A glycine in a beta strand, with no side chain of its own, left room for a hydrophobic pocket beside the helices of the target, a DUF4864 domain-containing protein from Saccharospirillum. The binder was a 114-residue nanobody. All structures and binding outcomes here were computed, and none was measured.

Target sequence: MRSLLLLLLCCQLLAAGVQAEDSDNALEDQFRNLITQQLSALRSGDAEAAWAWAHPNIKGRFLTADRFYTMIARQYQPLTEFSVIRFRELEAAGDNWMLPVWLRTDDDQQYLAVYVLSETNQGEWRIAGCQLAEYQPPGI

Starting nanobody: QVQLQESGGGLVQAGGSLRLSCAASGSLGSSYFMGWYRQAPGKQREFVAISAGRLTNYAGSVKGRFTISRDNAKNTVYLQMNSLEPEDTAVYYCNVTQGFPQYWGQGTQVTVSA

Folding the sequences together gives this model.
Amino acid sequence: MRSLLLLLLCCQLLAAGVQAEDSDNALEDQFRNLITQQLSALRSGDAEAAWAWAHPNIKGRFLTADRFYTMIARQYQPLTEFSVIRFRELEAAGDNWMLPVWLRTDDDQQYLAVYVLSETNQGEWRIAGCQLAEYQPPGI
Amino acid sequence: QVQLQESGGGLVQAGGSLRLSCAASGSLGSSYFMGWYRQAPGKQREFVAISAGRLTNYAGSVKGRFTISRDNAKNTVYLQMNSLEPEDTAVYYCNVTQGFPQYWGQGTQVTVSA
């Protein structure tokens, strides 16, 4: 009757893999989390949650969460339909950061989304932009 | 509003080189992406290269042969295309992304003959 507890302990031990978060850029981990949260909000149709991660410069251009989400759904539709994402190498860009994200949509199309992370006047990091391109592997 | 002016397309023999230019004008701000895409006959438009700050990225099919660069004083992006192959024949489009809005050039034809 106690065999279930032993299986749970084995699962926890298997989850104790390599901890290397401090050997990575701690700022990069923050950016990955921030982008993941916006992408999750976009996929679920939560315009206000996605809007919360946008930089004030983006907010000044779109004025409302609904306008922002409408633009994303029209011009950045893969960001609302992805099934898999993978982060690539973080890149400094002046006072900003660029973080490329490979993503695959539910219809099996591949994209590269290059995010801009910018600091606010209050010292918080926010999403200041994205360029989305279709990704085609070489040789086919 | 952003306006794009492309130049540098043409006809070249295989193994040759071309340099494309795209000048952006208007209100660009300090955070914008410039890139190149191409569309061959009967194919979908595909990503070629992007320049954003110090970040560059290339499609696998052009990596090592093409180089994107930019002149920030002129708001101009360049695509140096070396070792051109007939498979590089396409209309090449300049793209500017400012935050989330995107702007496209009208395209310039590149033709690589065997």

Numbering runs sequentially along each chain, not by an antibody scheme. The glycine was target Gly129, and the binder's CDR3 set Phe100 against it. CDR1 and CDR2 lay across the adjoining strands, which carried target Met98, Leu112, Val114, Val116 and Gln131. Each trial started from the best design so far.

Trial 1, F100I in CDR3, made the nanobody less likely to bind, by the model. The phenyl ring had sat among target Ile58, Phe68, Met71, Ile72, Tyr76, Ile127, Gly129 and Cys130. With isoleucine the complex could not be placed reliably, suggesting that hydrophobicity alone was not enough.

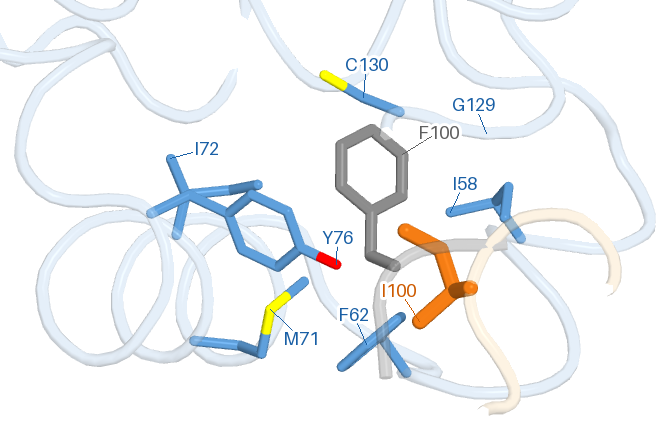
F100I, with the old side chain gray, the new one orange and target residues blue, including Ile58, Met71, Tyr76 and Gly129. Only one of the repeated predictions is pictured each time, with dashes for its possible hydrogen bonds; a bond that most other predictions lack is treated as absent in the text.

Trial 2 made the neighbouring substitution P101I, and the predicted effect was strongly positive. Both side chains rested on target Phe62. Elsewhere, binder Arg54 gained a salt bridge to target Glu91 and binder Asn57 a hydrogen bond to the target's Glu134 backbone, while the binder's Gln98 backbone lost its bond to target Arg61. Removing proline's constraint may have let the nanobody settle differently. Ile101 was carried forward.

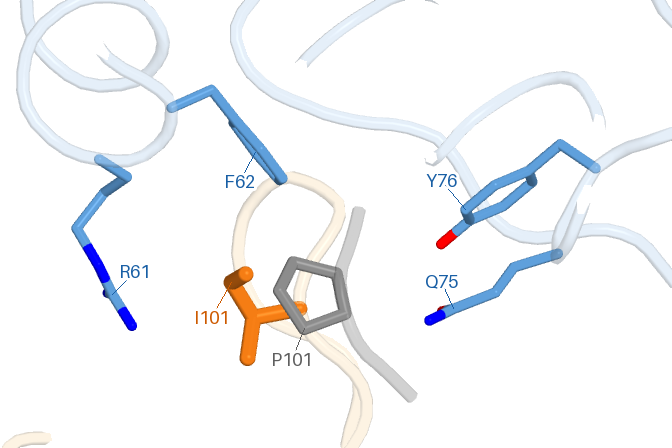
P101I beside target Arg61, Phe62, Gln75 and Tyr76.

In trial 3, L55Y in CDR2 had an essentially neutral predicted effect. Leucine had touched target Pro100, Leu112 and Val114, whereas tyrosine kept only Leu112. Binder Ala52 picked up the Val114 contact, perhaps compensating. Leu55 stayed.

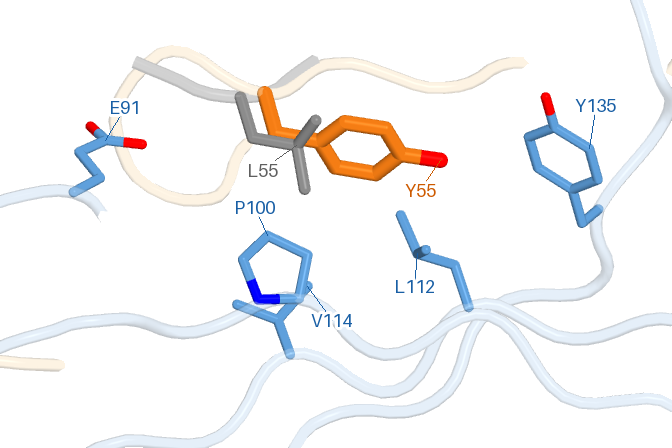
L55Y with target Pro100, Leu112 and Val114.

Y58D, the CDR2 substitution of trial 4, left the modelled likelihood of binding about the same and was not kept. Neither residue engaged the target steadily, which probably explains why such different chemistry was tolerated.

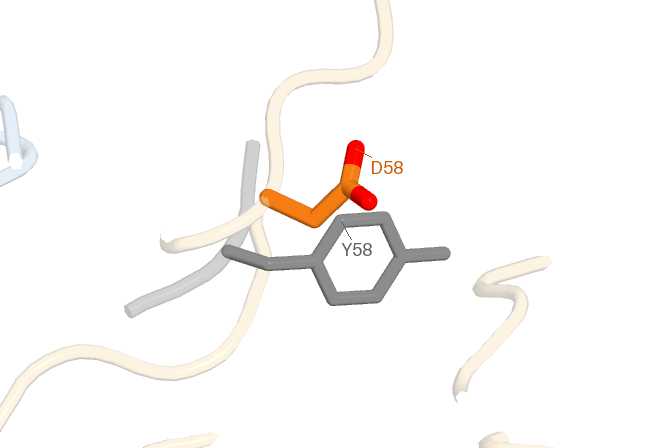
Y58D, with no target residue near enough to be drawn.

For trial 5, Q102D in CDR3, the predicted effect was negative. Glutamine had only grazed target Gln75, Tyr76 and Gln131, and aspartate was similarly peripheral. The cost may have been indirect, since binder Arg54 lost its salt bridge and the binder's Phe100 backbone lost a hydrogen bond to target Tyr76.

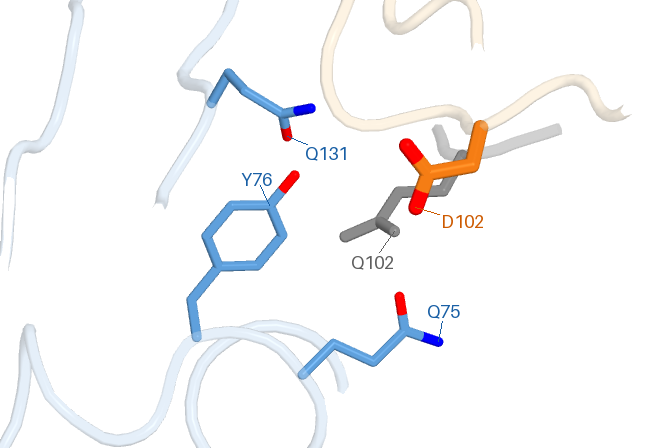
Q102D near target Gln75, Tyr76 and Gln131.

Trial 6 introduced N57H in CDR2, and the model found the design more likely to bind. Asparagine's hydrogen bond to the target's Glu134 backbone gave way to packing against target Leu112. The flat imidazole plausibly covered that hydrophobic side chain better than a small amide could. This became the best design so far.

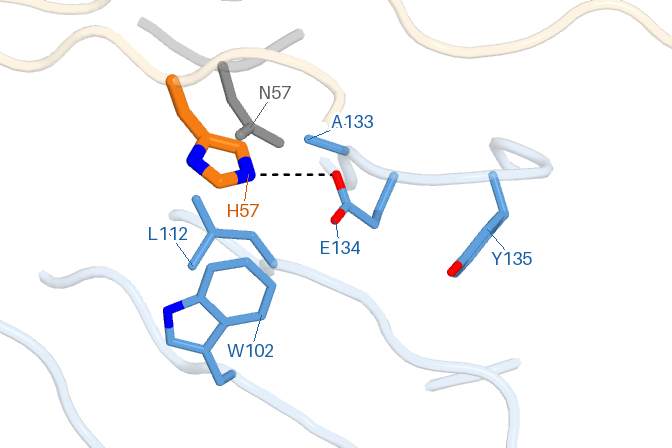
N57H with target Leu112, Glu134 and Tyr135.

Trial 7 tried F100M, with a negative predicted effect. Methionine preserved much of the ring's packing but missed target Ile58, Phe62 and Ile127. A slender, flexible chain apparently filled the pocket less completely.

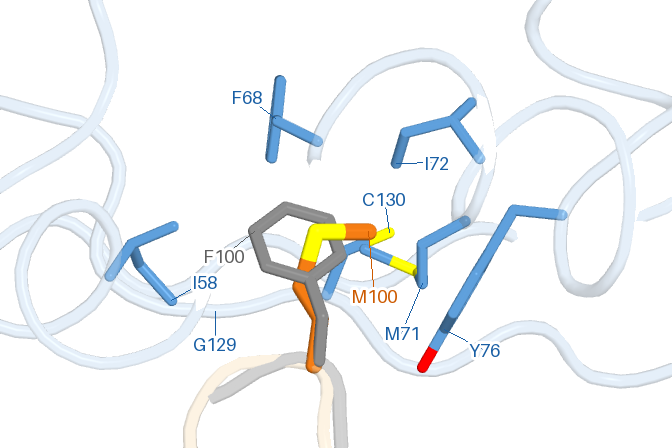
F100M among target Ile58, Phe68, Met71, Ile72 and Tyr76.

With F100T in trial 8, the nanobody was far less likely to bind, by the model. No dependable arrangement of the complex emerged, so there were no new contacts to read. Threonine was presumably too short and too polar for the pocket.

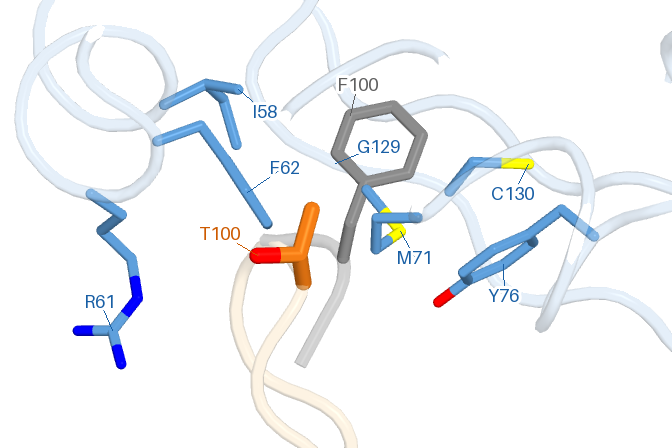
F100T with target Ile58, Phe62, Met71 and Tyr76.

Trial 9 combined F33L in CDR1, I50F in CDR2 and T97E in CDR3, and the predicted effect was positive. Binder Leu33 gained target Met98 but gave up Val116 and Cys130. Binder Phe50 spread over target Val114, Gln131 and Ala133, where isoleucine had reached only Gln131. Binder Glu97 traded threonine's hydrogen bond to target Gln131 for one to the Cys130 backbone, a suitable partner for a carboxylate on a longer arm. This trial could not apportion the credit, and all three were carried forward.

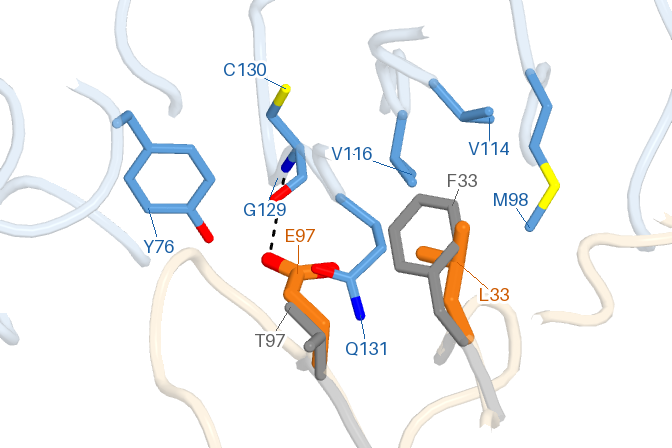
F33L and T97E with target Met98, Val114, Cys130 and Gln131.

Trial 10 made the reversion L33F, which left the design more likely to bind, by the model. The ring recovered target Val116 and released Met98, which binder Ala52 and Leu55 now contacted. A broad aromatic face seemed to suit these strands better than leucine, implying that the previous gain came from I50F, T97E or both. Phe33 was retained.

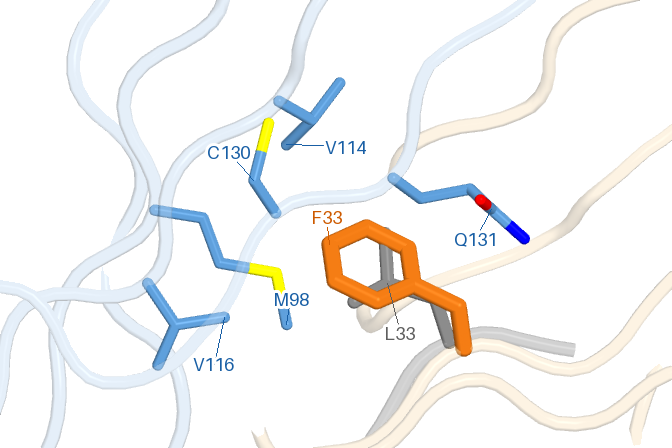
L33F against target Met98, Val114, Val116 and Gln131.

Trial 11 brought together S31N, H57N and Q98A, one in each CDR, with a strongly negative predicted effect. Binder Asn31 kept serine's hydrogen bond to target Asn96 and added one to the Ala93 backbone. The binder's Ala98 backbone bonded to target Arg61, which glutamine had only brushed. Binder Asn57 kept the bond that histidine had by now formed to the target's Glu134 backbone, but lost the packing against Leu112 and Tyr135. That loss fitted trial 6, though no single substitution could be blamed.

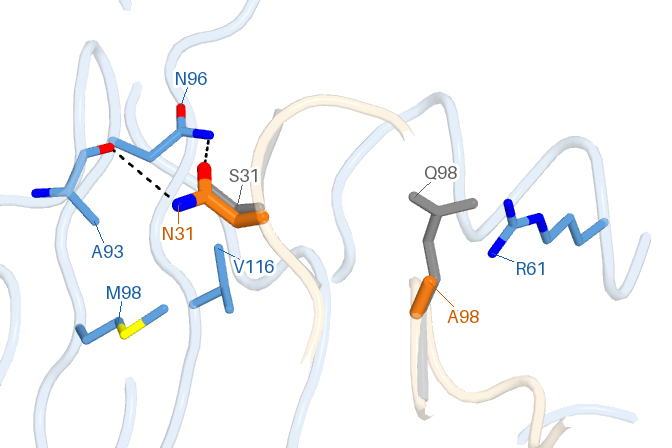
S31N and Q98A with target Arg61, Ala93 and Asn96.

In trial 12, F100V made binding far less likely, by the model. Valine still touched part of the pocket but lost target Phe68, Ile72, Ile127, Ala128 and Cys130, and binder Glu97 also let go of Cys130. An underfilled pocket may have unsettled the rest of the loop.

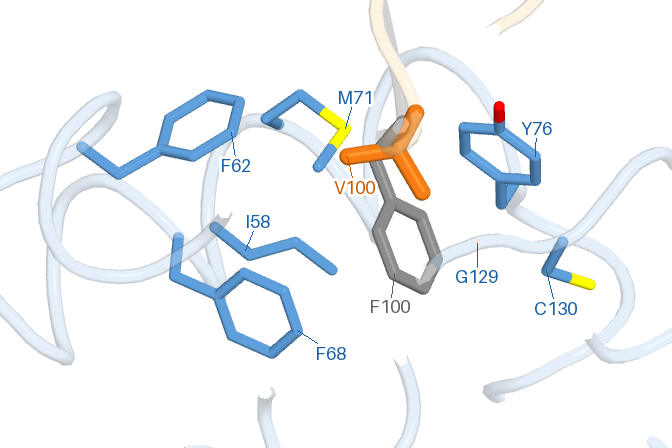
F100V among target Ile58, Phe62, Phe68, Met71 and Tyr76.

Trial 13 comprised F33L, F50Y and E97Q, and its predicted effect was strongly negative. Binder Leu33 lost target Val114 and Val116, while binder Tyr50 exchanged target Gln131 for Leu112. Binder Gln97 bonded to the target backbone at Leu132 instead of Cys130. Leucine had already proved poorer at position 33, but the contributions of the added hydroxyl and the lost charge could not be separated.

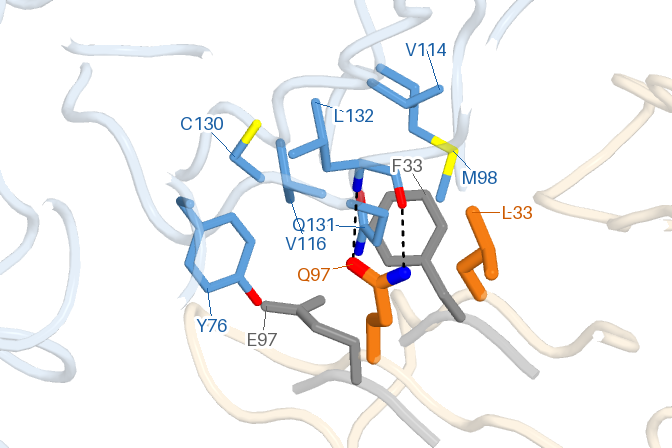
E97Q and F33L with target Val114, Cys130, Gln131 and Leu132.

N95I, at the base of CDR3 in trial 14, lowered the modelled likelihood of binding. Asparagine had hydrogen-bonded to target Gln131, which an isoleucine side chain cannot do, and no lasting contact replaced that bond. Binder Glu97 also lost its bond to target Cys130, so these polar contacts may have supported each other.

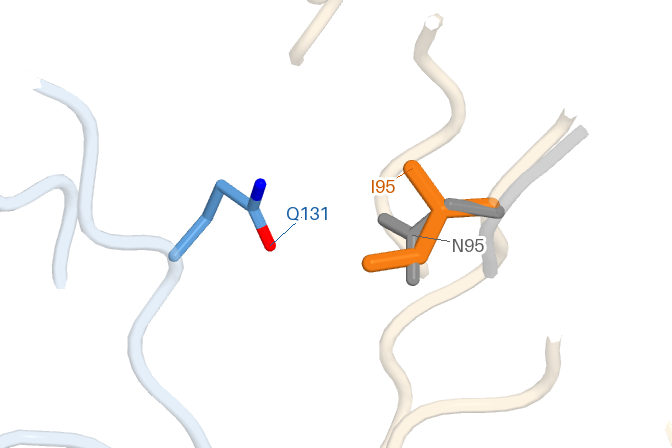
N95I beside target Gln131.

Trial 15, S31G in CDR1, produced no clear predicted change. Serine's hydrogen bond and packing with target Asn96 dwindled to glancing contact, suggesting that they contributed little. Ser31 remained.

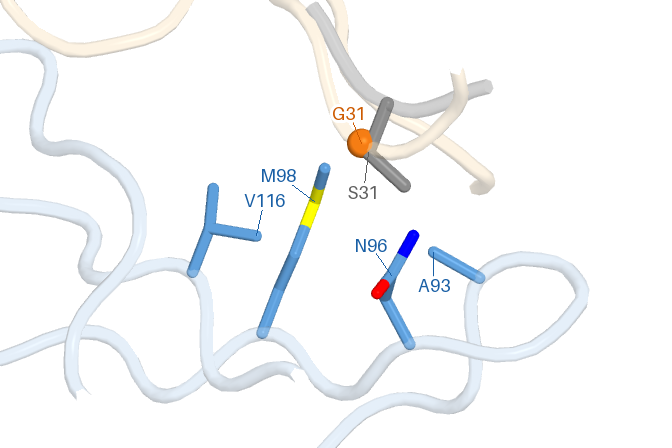
S31G near target Asn96, Met98 and Val116.

Next door, S30R in trial 16 left the design about as likely to bind, by the model. Serine had scarcely reached target Asn96, whereas arginine formed a salt bridge with target Asp95. The cost of desolvating and ordering an arginine may have cancelled the benefit, and it was not adopted.

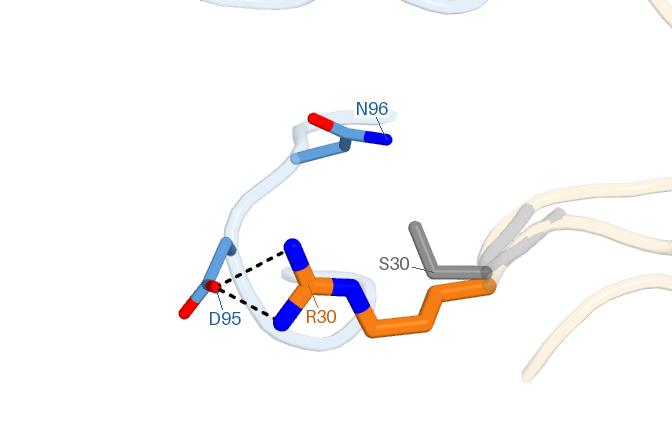
S30R with target Asp95 and Asn96.

Trial 17 changed CDR2 with F50T, R54K and H57K, and the predicted effect was strongly negative. Binder Thr50 hydrogen-bonded to target Gln131 but no longer covered Val114 or Ala133. Binder Lys54 lost the salt bridge to target Glu91 despite keeping the charge, and binder Lys57 retained only target Leu112. The bonds from binder Asn95 to target Gln131 and binder Glu97 to target Cys130 also disappeared. Any of these losses could have contributed.

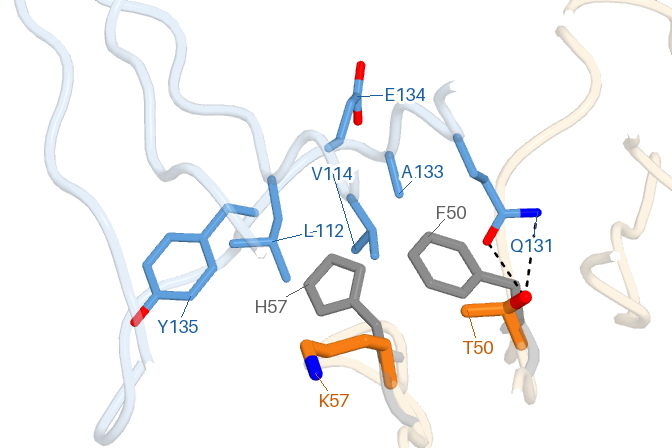
H57K and F50T with target Leu112, Val114, Gln131 and Ala133.

With H57P in trial 18, the nanobody was less likely to bind, by the model. Proline only skimmed target Leu112 and lost both the Tyr135 contact and the bond to the Glu134 backbone. It probably lacked the reach and hydrogen-bonding ability that histidine supplied.

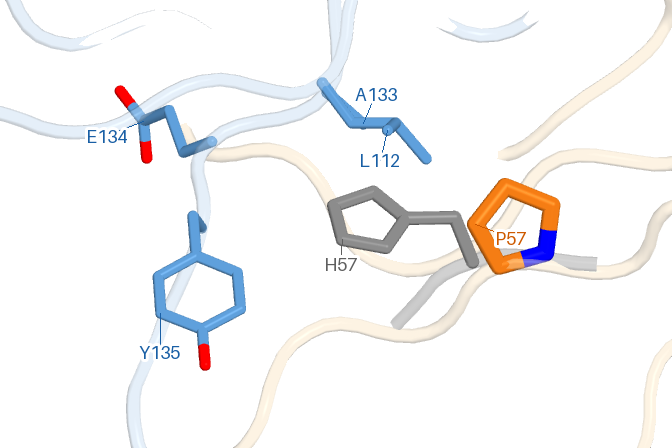
H57P near target Leu112, Glu134 and Tyr135.

The best design overall came from trial 10 and differed from the start by I50F, N57H, T97E and P101I. By the model, it was far more likely to bind than the starting nanobody, and its interface was predicted with confidence.

Final nanobody: QVQLQESGGGLVQAGGSLRLSCAASGSLGSSYFMGWYRQAPGKQREFVAFSAGRLTHYAGSVKGRFTISRDNAKNTVYLQMNSLEPEDTAVYYCNVEQGFIQYWGQGTQVTVSA

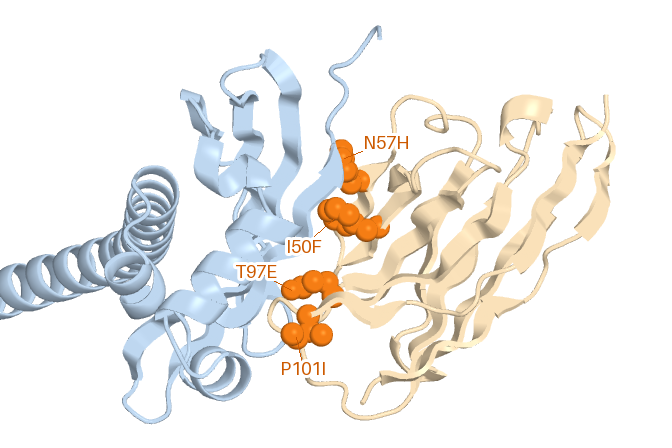
The whole final complex, with the target pale blue, the binder pale orange and the side chains from I50F, N57H, T97E and P101I as orange spheres.

Most consistently, the predictions favored phenylalanine at binder position 100, filling the pocket over target Gly129, and they strongly preferred isoleucine to proline beside it at 101. Across the strands they favored rings: binder Phe33 on target Val114 and Val116, binder Phe50 on target Val114 and Ala133, and binder His57 on target Leu112 and Tyr135. The favored polar pairings were binder Asn95 with target Gln131, binder Glu97 with the target's Cys130 backbone, and binder Arg54 with target Glu91, although positions 50, 54 and 97 were never varied alone.

Binder positions 30, 31, 55 and 58 tolerated the single substitutions tried, and extra polar contacts at the rim brought no assured gain. The predictions argued against smaller or nonaromatic residues at 100, leucine at 33, proline at 57, isoleucine at 95 and aspartate at 102.